Nanobody variants against ribosome-binding factor A

The target was ribosome-binding factor A from Rickettsiales: MTYQYKKPPTNRQLKVSELIKQEMAMIFAKGEIFLPELEKIPVTVTDVKISADLKISTIFINPLDDKIDKDLIKALNILAPEYRKKISNRINLKFSPQIRFQIDKFIDEKINIEKLFDKVNAN

The starting binder was a nanobody, numbered sequentially along its chain: QVQLQESGGGLVQAGGSLRLSCAASAALFSLSVMGWYRQAPGKERAAAAAALRSGGTAAADSVKGRFTISRDNAKNTVYLQMNSLKPEDTAVYYCAAHLDDEDDDEYWGQGTQVTVSS

Computed backbone of the complex, before any changes:
Amino acid sequence: MTYQYKKPPTNRQLKVSELIKQEMAMIFAKGEIFLPELEKIPVTVTDVKISADLKISTIFINPLDDKIDKDLIKALNILAPEYRKKISNRINLKFSPQIRFQIDKFIDEKINIEKLFDKVNAN
Amino acid sequence: QVQLQESGGGLVQAGGSLRLSCAASAALFSLSVMGWYRQAPGKERAAAAAALRSGGTAAADSVKGRFTISRDNAKNTVYLQMNSLKPEDTAVYYCAAHLDDEDDDEYWGQGTQVTVSS
């Protein structure tokens, strides 16, 4: 199913997206998924978008920290059903969407452009 | 050509330990985040743990503190050390390789049975 950006999200999509965003931010802040003795990785949620059929929630991750790479995103997606269970238990929803994670490409692209300008301007 | 091969499953008493191994080809292993999954009877397959190429690890809440994933890049092998086993851990355990490519390709082993008796 193809999501159309020209159609605005419904009030229900916006409410569910905000609830998921708040709960994911809390889960990451508490470090509940990663082993704390190794190193706490700062994972920041920039946005949550839910599909029109309310079945898939995409959680966008801020790439500003160098530790946020494709491997970390794959690990988050490997454990996405665990995050879905945590959110479902904390939010009173009869049907919870499946969870997936992506790098926030807008922020990532801005960072790469800024690095290119810095390199050109440094000498 | 065998891409992923699990081993180390078997029958163990509750409270016991097992170590699972998953050998992969060098090409596949070097390009992949490695994961261990399990599927109990009548349930969906679920991730247990993941190991990044950089050495970071992640684990599901249900196994945290009891299972440890590690990867040996020299042997192209990922391990799952399972301690304090419970009857609820009874499942087929699968190794998976998640490639960093444009198609997000996944490769799966055939699975190894772990049975925990009370």

All structures and outcomes here were computed rather than measured, so every statement about binding is a prediction from a modelled interface.

Variant 1. D100Q, in CDR3, left the binder's predicted hold on the target tighter than that of the starting design. Asp100 had formed a salt bridge with target Lys70 but sat near the like charge of target Asp71. Neutral Gln100 hydrogen-bonded to Asp71 and the Lys70 backbone and rested against target Lys74. Relief of the repulsion probably outweighed losing both the salt bridge and a backbone hydrogen bond from binder Leu99 to Lys74. This variant became the template, the best design so far and the base for further swaps.

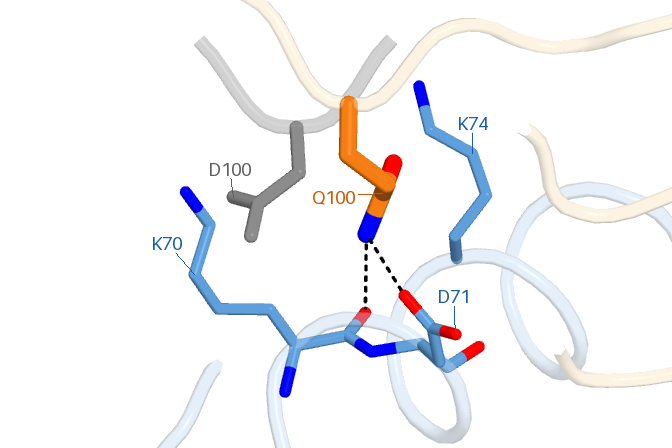
D100Q beside target Lys70, Asp71 and Lys74, with the old side chain gray, the new one orange and target residues blue. The close-ups each come from a single predicted structure, whose polar contacts are dashed; the text follows the consensus of the predictions, so the two can differ.

Variant 2. What S54Q did in CDR2, basically, was reduce predicted binding sharply. Ser54 had only grazed target Asp71, and with the longer Gln the complex could not be modelled reliably. So faint an original contact did not explain the loss.

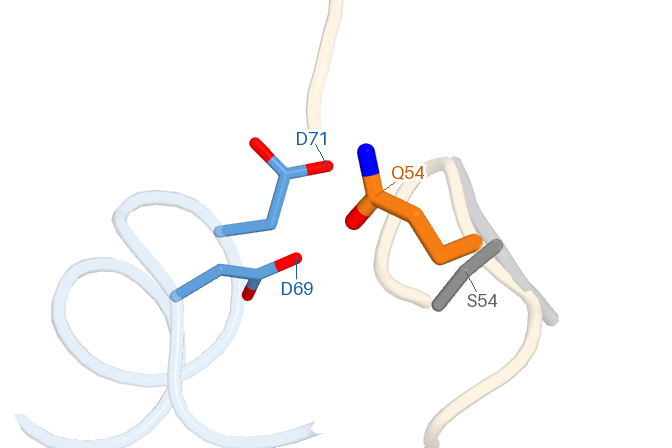
S54Q laid onto the earlier design's pose, near target Asp69 and Asp71.

Variant 3. The A59K variant, altered in CDR2, was predicted to bind more weakly than the template. Ala59 had brushed target Leu79, whereas Lys59 made a backbone-to-backbone hydrogen bond with target Phe34. That bond did not use the new side chain, and a long, charged group may have been awkward near these nonpolar residues.

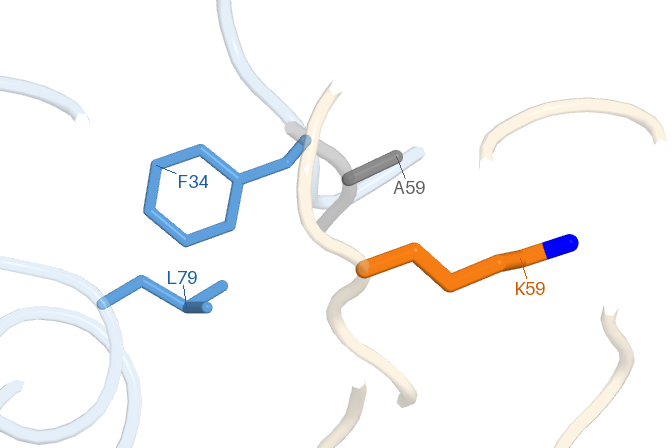
A59K with target Phe34 and Leu79.

Variant 4. The variant combining L52I and S54Q in CDR2 was a far worse predicted binder than the template. Leu52 had lain against target Asp71 and Leu72, with Ser54 at the edge of Asp71, but the pair gave no dependable placement. S54Q had already done this alone, so the part played by Ile52 could not be read.

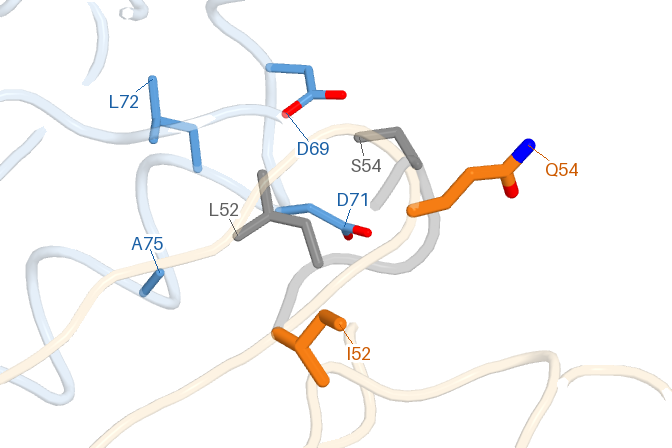
L52I and S54Q laid onto the earlier design's pose, near target Asp69, Asp71, Leu72 and Ala75.

Variant 5. A50F with A58L, both in CDR2, left the modelled hold much looser than the template's. Ala50 had sat against target Ile78, while Ala58 had just reached target Ile33 and Leu79. Larger hydrophobic groups can suit such neighbors if there is room, but no trustworthy complex emerged, and either swap or their combination could have been responsible.

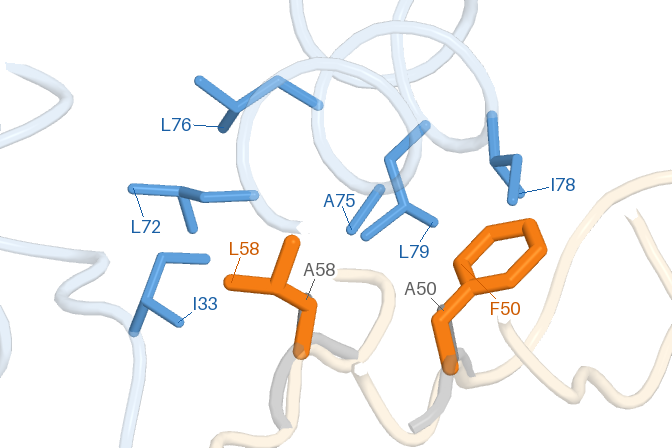
A50F and A58L laid onto the earlier design's pose, among target Ile33, Ala75, Leu76, Ile78 and Leu79.

Variant 6. The effect of G56D, in CDR2, was to cut predicted binding steeply. Gly56 had skimmed the target loop at Phe34, Leu35 and Pro36, and the Asp variant had no convincing bound arrangement. A carboxylate was plausibly unwelcome beside this nonpolar stretch, and the binder loop may also have needed glycine's backbone freedom.

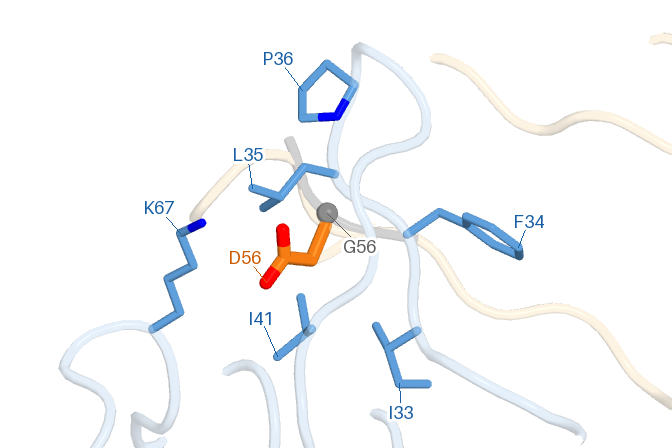
G56D laid onto the earlier design's pose, near target Phe34, Leu35 and Pro36.

Variant 7. So, L52I alone versus the template: the variant was predicted to bind far more weakly. Where Leu52 had fitted against target Asp71 and Leu72, Ile52 left the binder's position uncertain. The two side chains are equal in size, but isoleucine branches closer to the backbone, which suggested that shape mattered here.

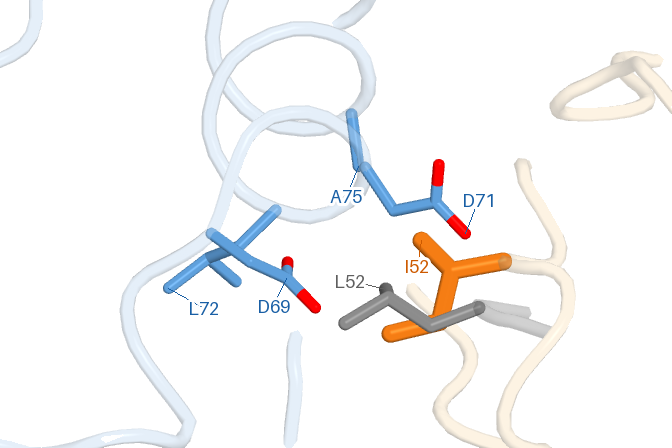
L52I with target Asp69, Asp71, Leu72 and Ala75.

Variant 8. Regarding the target, the variant with A50F alone was a much poorer predicted binder than the template. Ala50 had been tucked against Ile78 on the target helix, and no reliable complex was found with Phe50. The ring may have been too bulky to sit there without shifting the surrounding contacts.

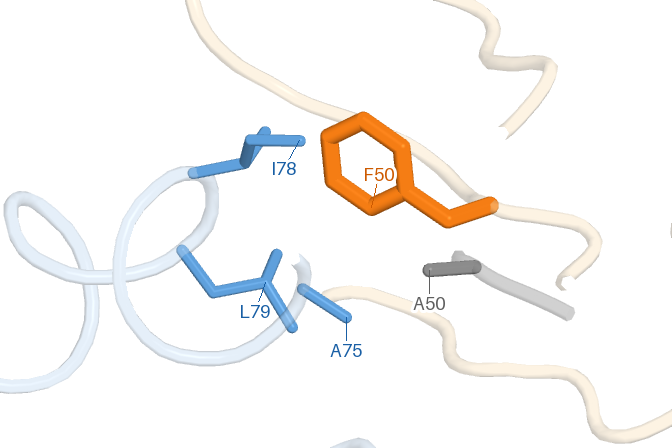
A50F with target Ala75, Ile78 and Leu79.

Variant 9. A59H left the predicted grip far looser than the template's. Ala59 had made only glancing contact with target Leu79, yet the His variant could not be placed with any certainty. Together with A59K, this suggested that larger polar side chains were poorly accommodated here.

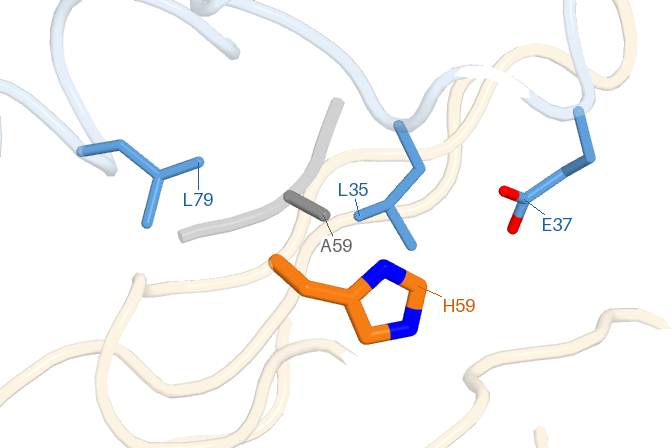
A59H with target Leu35, Glu37 and Leu79.

Variant 10. What A58L did on its own was boost predicted binding. Ala58 had hardly reached target Ile33 and Leu79, whereas Leu58 nestled against both and against target Ala75 and Leu76. It appeared to fill a hydrophobic hollow between the target's loop and helix. In CDR3, Leu99 regained its backbone hydrogen bond to target Lys74, and Gln100 settled against target Lys70. The loss in variant 5 now pointed to A50F, and this variant became the template.

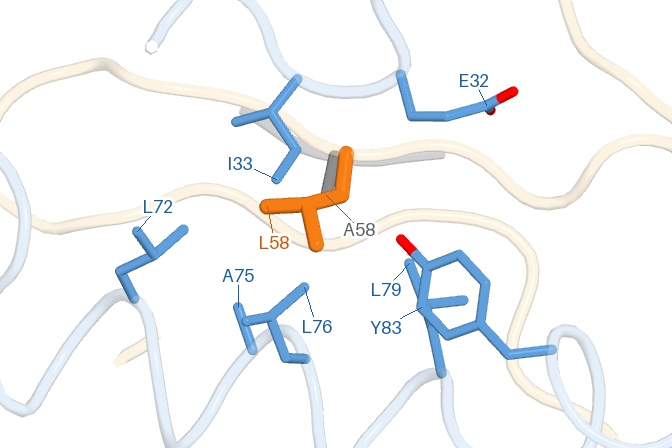
A58L among target Ile33, Leu72, Ala75, Leu76 and Leu79.

Variant 11. Set against the new template, the L58P variant was expected to bind far more weakly. Leu58's contacts with target Ile33, Ala75, Leu76 and Leu79 gave way to an unresolved binding mode. Proline has less reach, constrains the backbone and lacks an amide hydrogen, so it probably both vacated the hollow and distorted CDR2.

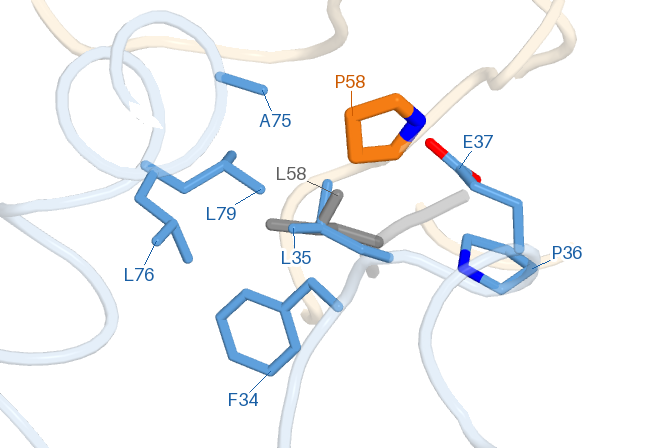
L58P with target Phe34, Ala75, Leu76 and Leu79.

Variant 12. The Q100W variant was a far worse predicted binder than the template. Gln100 had lain between target Lys70 and Lys74, hydrogen-bonding to Asp71 and the Lys70 backbone. With Trp there, no credible complex was obtained. The large, rigid indole may have crowded this charged part of the helix.

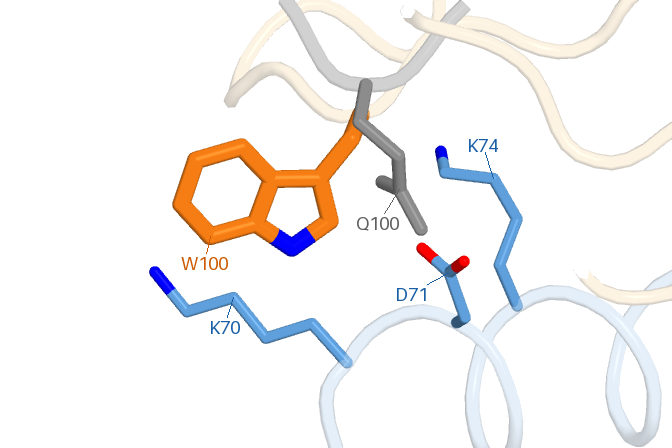
Q100W with target Lys70, Asp71 and Lys74.

Variant 13. H98F, in CDR3, left the computed hold much looser than the template's. Phe98 leaned on target Lys74 and Ile78 just as His98 had, but neighboring contacts disappeared. Binder Leu99 lost its backbone hydrogen bond to Lys74, Asp104 its salt bridge to Lys74, and Gln100 its packing with Lys70. The smaller, polar imidazole may have helped keep CDR3 in shape.

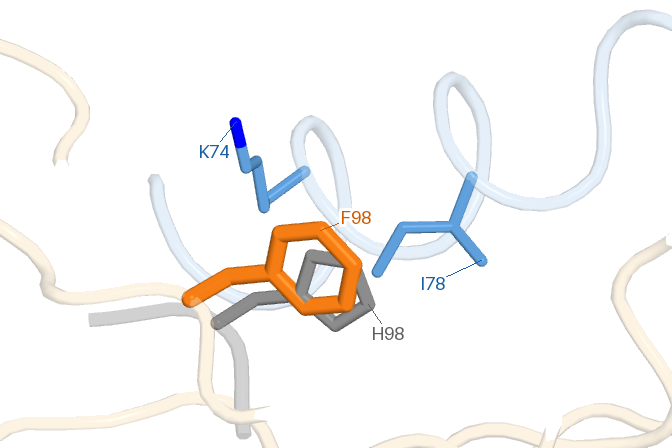
H98F with target Lys74 and Ile78.

Variant 14. What T57D did in CDR2 was reduce predicted binding heavily. Thr57 had shared a backbone-to-backbone hydrogen bond with target Phe34, and the Asp variant could not be positioned reliably. Threonine favors an extended backbone more than aspartate does, so the swap may have unsettled that pairing while bringing charge near a hydrophobic residue.

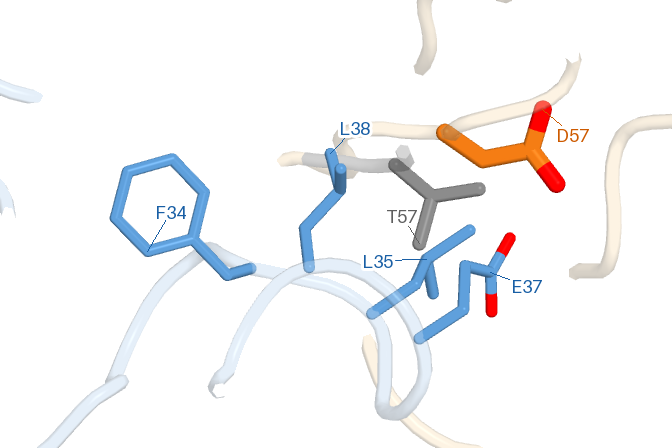
T57D with target Phe34, Leu35, Glu37 and Leu38.

Variant 15. So, S54Q with Q100A versus the template: the variant was predicted to bind more tightly. Ser54 had grazed target Pro36 and Asp71, and Gln54 was similarly peripheral, near Glu37, Lys67, Ile68 and Asp71. Ala100 gave up glutamine's hydrogen bonds and only skimmed target Lys70, Asp71 and Lys74, while binder Asp104 lost its salt bridge to Lys74. The gains lay elsewhere: binder Val33 and Ala50 closed onto target Ala75, and the backbone of binder Ala59 hydrogen-bonded to that of target Glu32.

The binder may have reseated slightly, but neither swap could be credited alone. S54Q had fared very badly on an earlier template, so its effect apparently depended on the surrounding residues. This variant became the template.

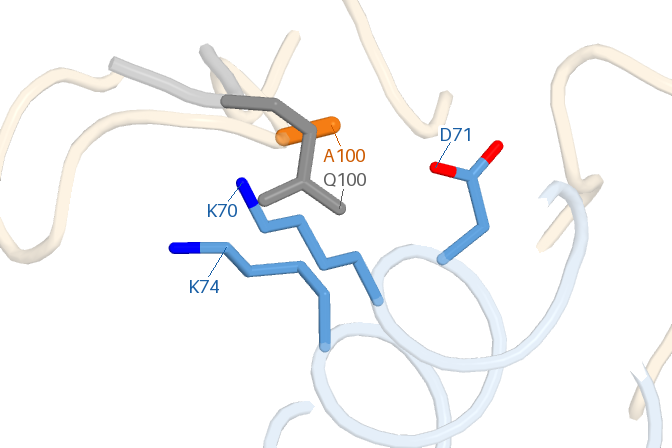
Q100A with target Lys70, Asp71 and Lys74.

Variant 16. The variant carrying L52I and A59K was a worse predicted binder than this template. Ile52 kept leucine's contact with target Asp71 but lost Leu72. Lys59 lacked alanine's backbone bond to target Glu32 and merely brushed Leu79. Binder Ala50 gained contact with target Ile78, while framework Ala47 parted from Leu79. Either swap could have contributed to the decline.

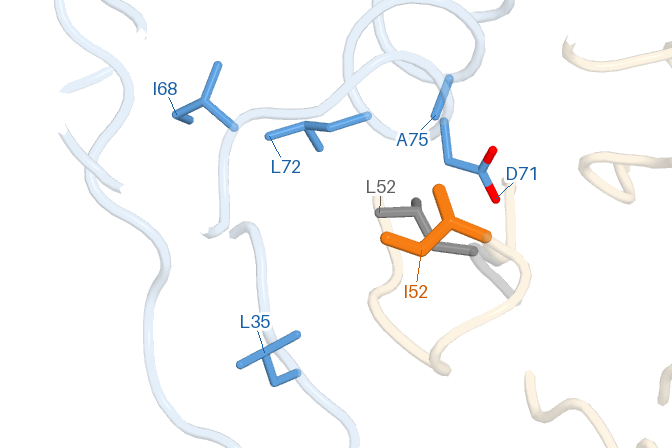
L52I with target Ile68, Asp71, Leu72 and Ala75.

Variant 17. L52I by itself left the predicted hold looser than the template's. Again Ile52 touched target Asp71 without reaching Leu72, and binder Ala50 gained Ile78 as Ala47 lost Leu79. The bond from binder Ala59 to target Glu32 also vanished, as did a hydrogen bond from framework Lys64 to the backbone of target Lys30. The altered branching seemed enough to disturb contacts well beyond position 52.

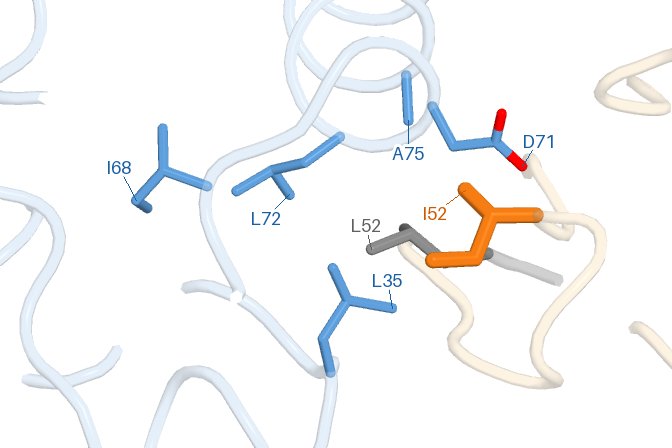
L52I with target Leu35, Asp71, Leu72 and Ala75.

Variant 18. What A50F and A59K did together was lower predicted binding. Phe50 extended alanine's contact with target Ala75 to Ile78 and Leu79, but binder Val33 lost Lys74 and Ala75, and Ala47 lost Ile78. Lys59 only grazed target Glu32, without the backbone bond. The ring may have gained its contacts by displacing its neighbors, although the two swaps were not separated on this template.

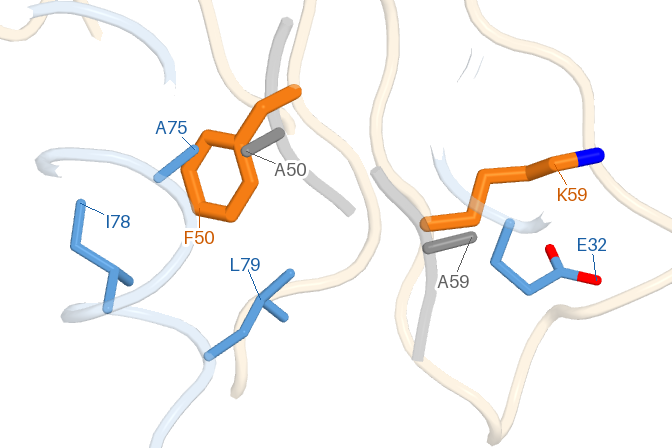
A50F and A59K with target Glu32, Ala75, Ile78 and Leu79.

The best design overall was variant 15, which differed from the start by S54Q, A58L and D100A. It was predicted to bind far better than the starting nanobody, with moderate confidence in the modelled interface.

Its sequence was: QVQLQESGGGLVQAGGSLRLSCAASAALFSLSVMGWYRQAPGKERAAAAAALRQGGTLAADSVKGRFTISRDNAKNTVYLQMNSLKPEDTAVYYCAAHLADEDDDEYWGQGTQVTVSS

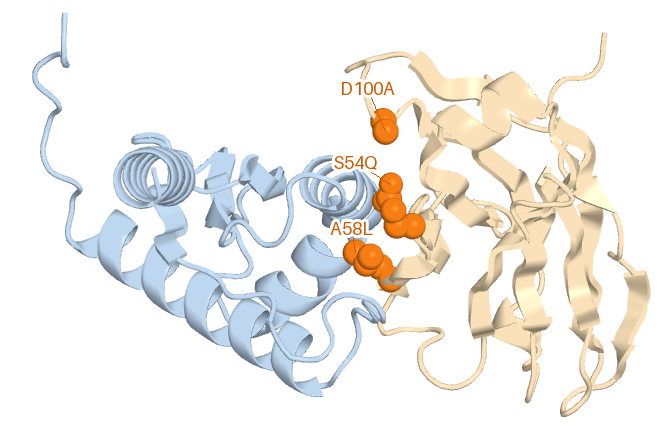
The whole final complex, with the target pale blue, the binder pale orange and the side chains that differ from the start as orange spheres.

For this target, the predictions favored a close hydrophobic fit to the helix bearing Leu72, Ala75, Leu76, Ile78 and Leu79. On the binder, that meant leucine at 58 reaching between the helix and target Ile33, leucine at 52 reaching Leu72, and a small alanine at 50. Binder Val33, Tyr37 and Ala47 completed this surface but were not varied. Along the target loop, the models preferred glycine at binder position 56, with Thr57 and Ala59 pairing their backbones with target Phe34 and Glu32.

In CDR3, the predictions favored histidine at 98 and a neutral residue of modest size at 100, near target Asp71. Position 54 depended on context. Around the edge, the final model paired binder Arg53 with target Asp71, binder Asp61 with target Lys86, and binder Asp101 with target Lys70, although none of these salt bridges was tested directly. The choices to avoid, on these predictions, were aspartate at 56, 57 or 100, bulky rings at 50, 98 or 100, isoleucine at 52, proline at 58, and lysine or histidine at 59.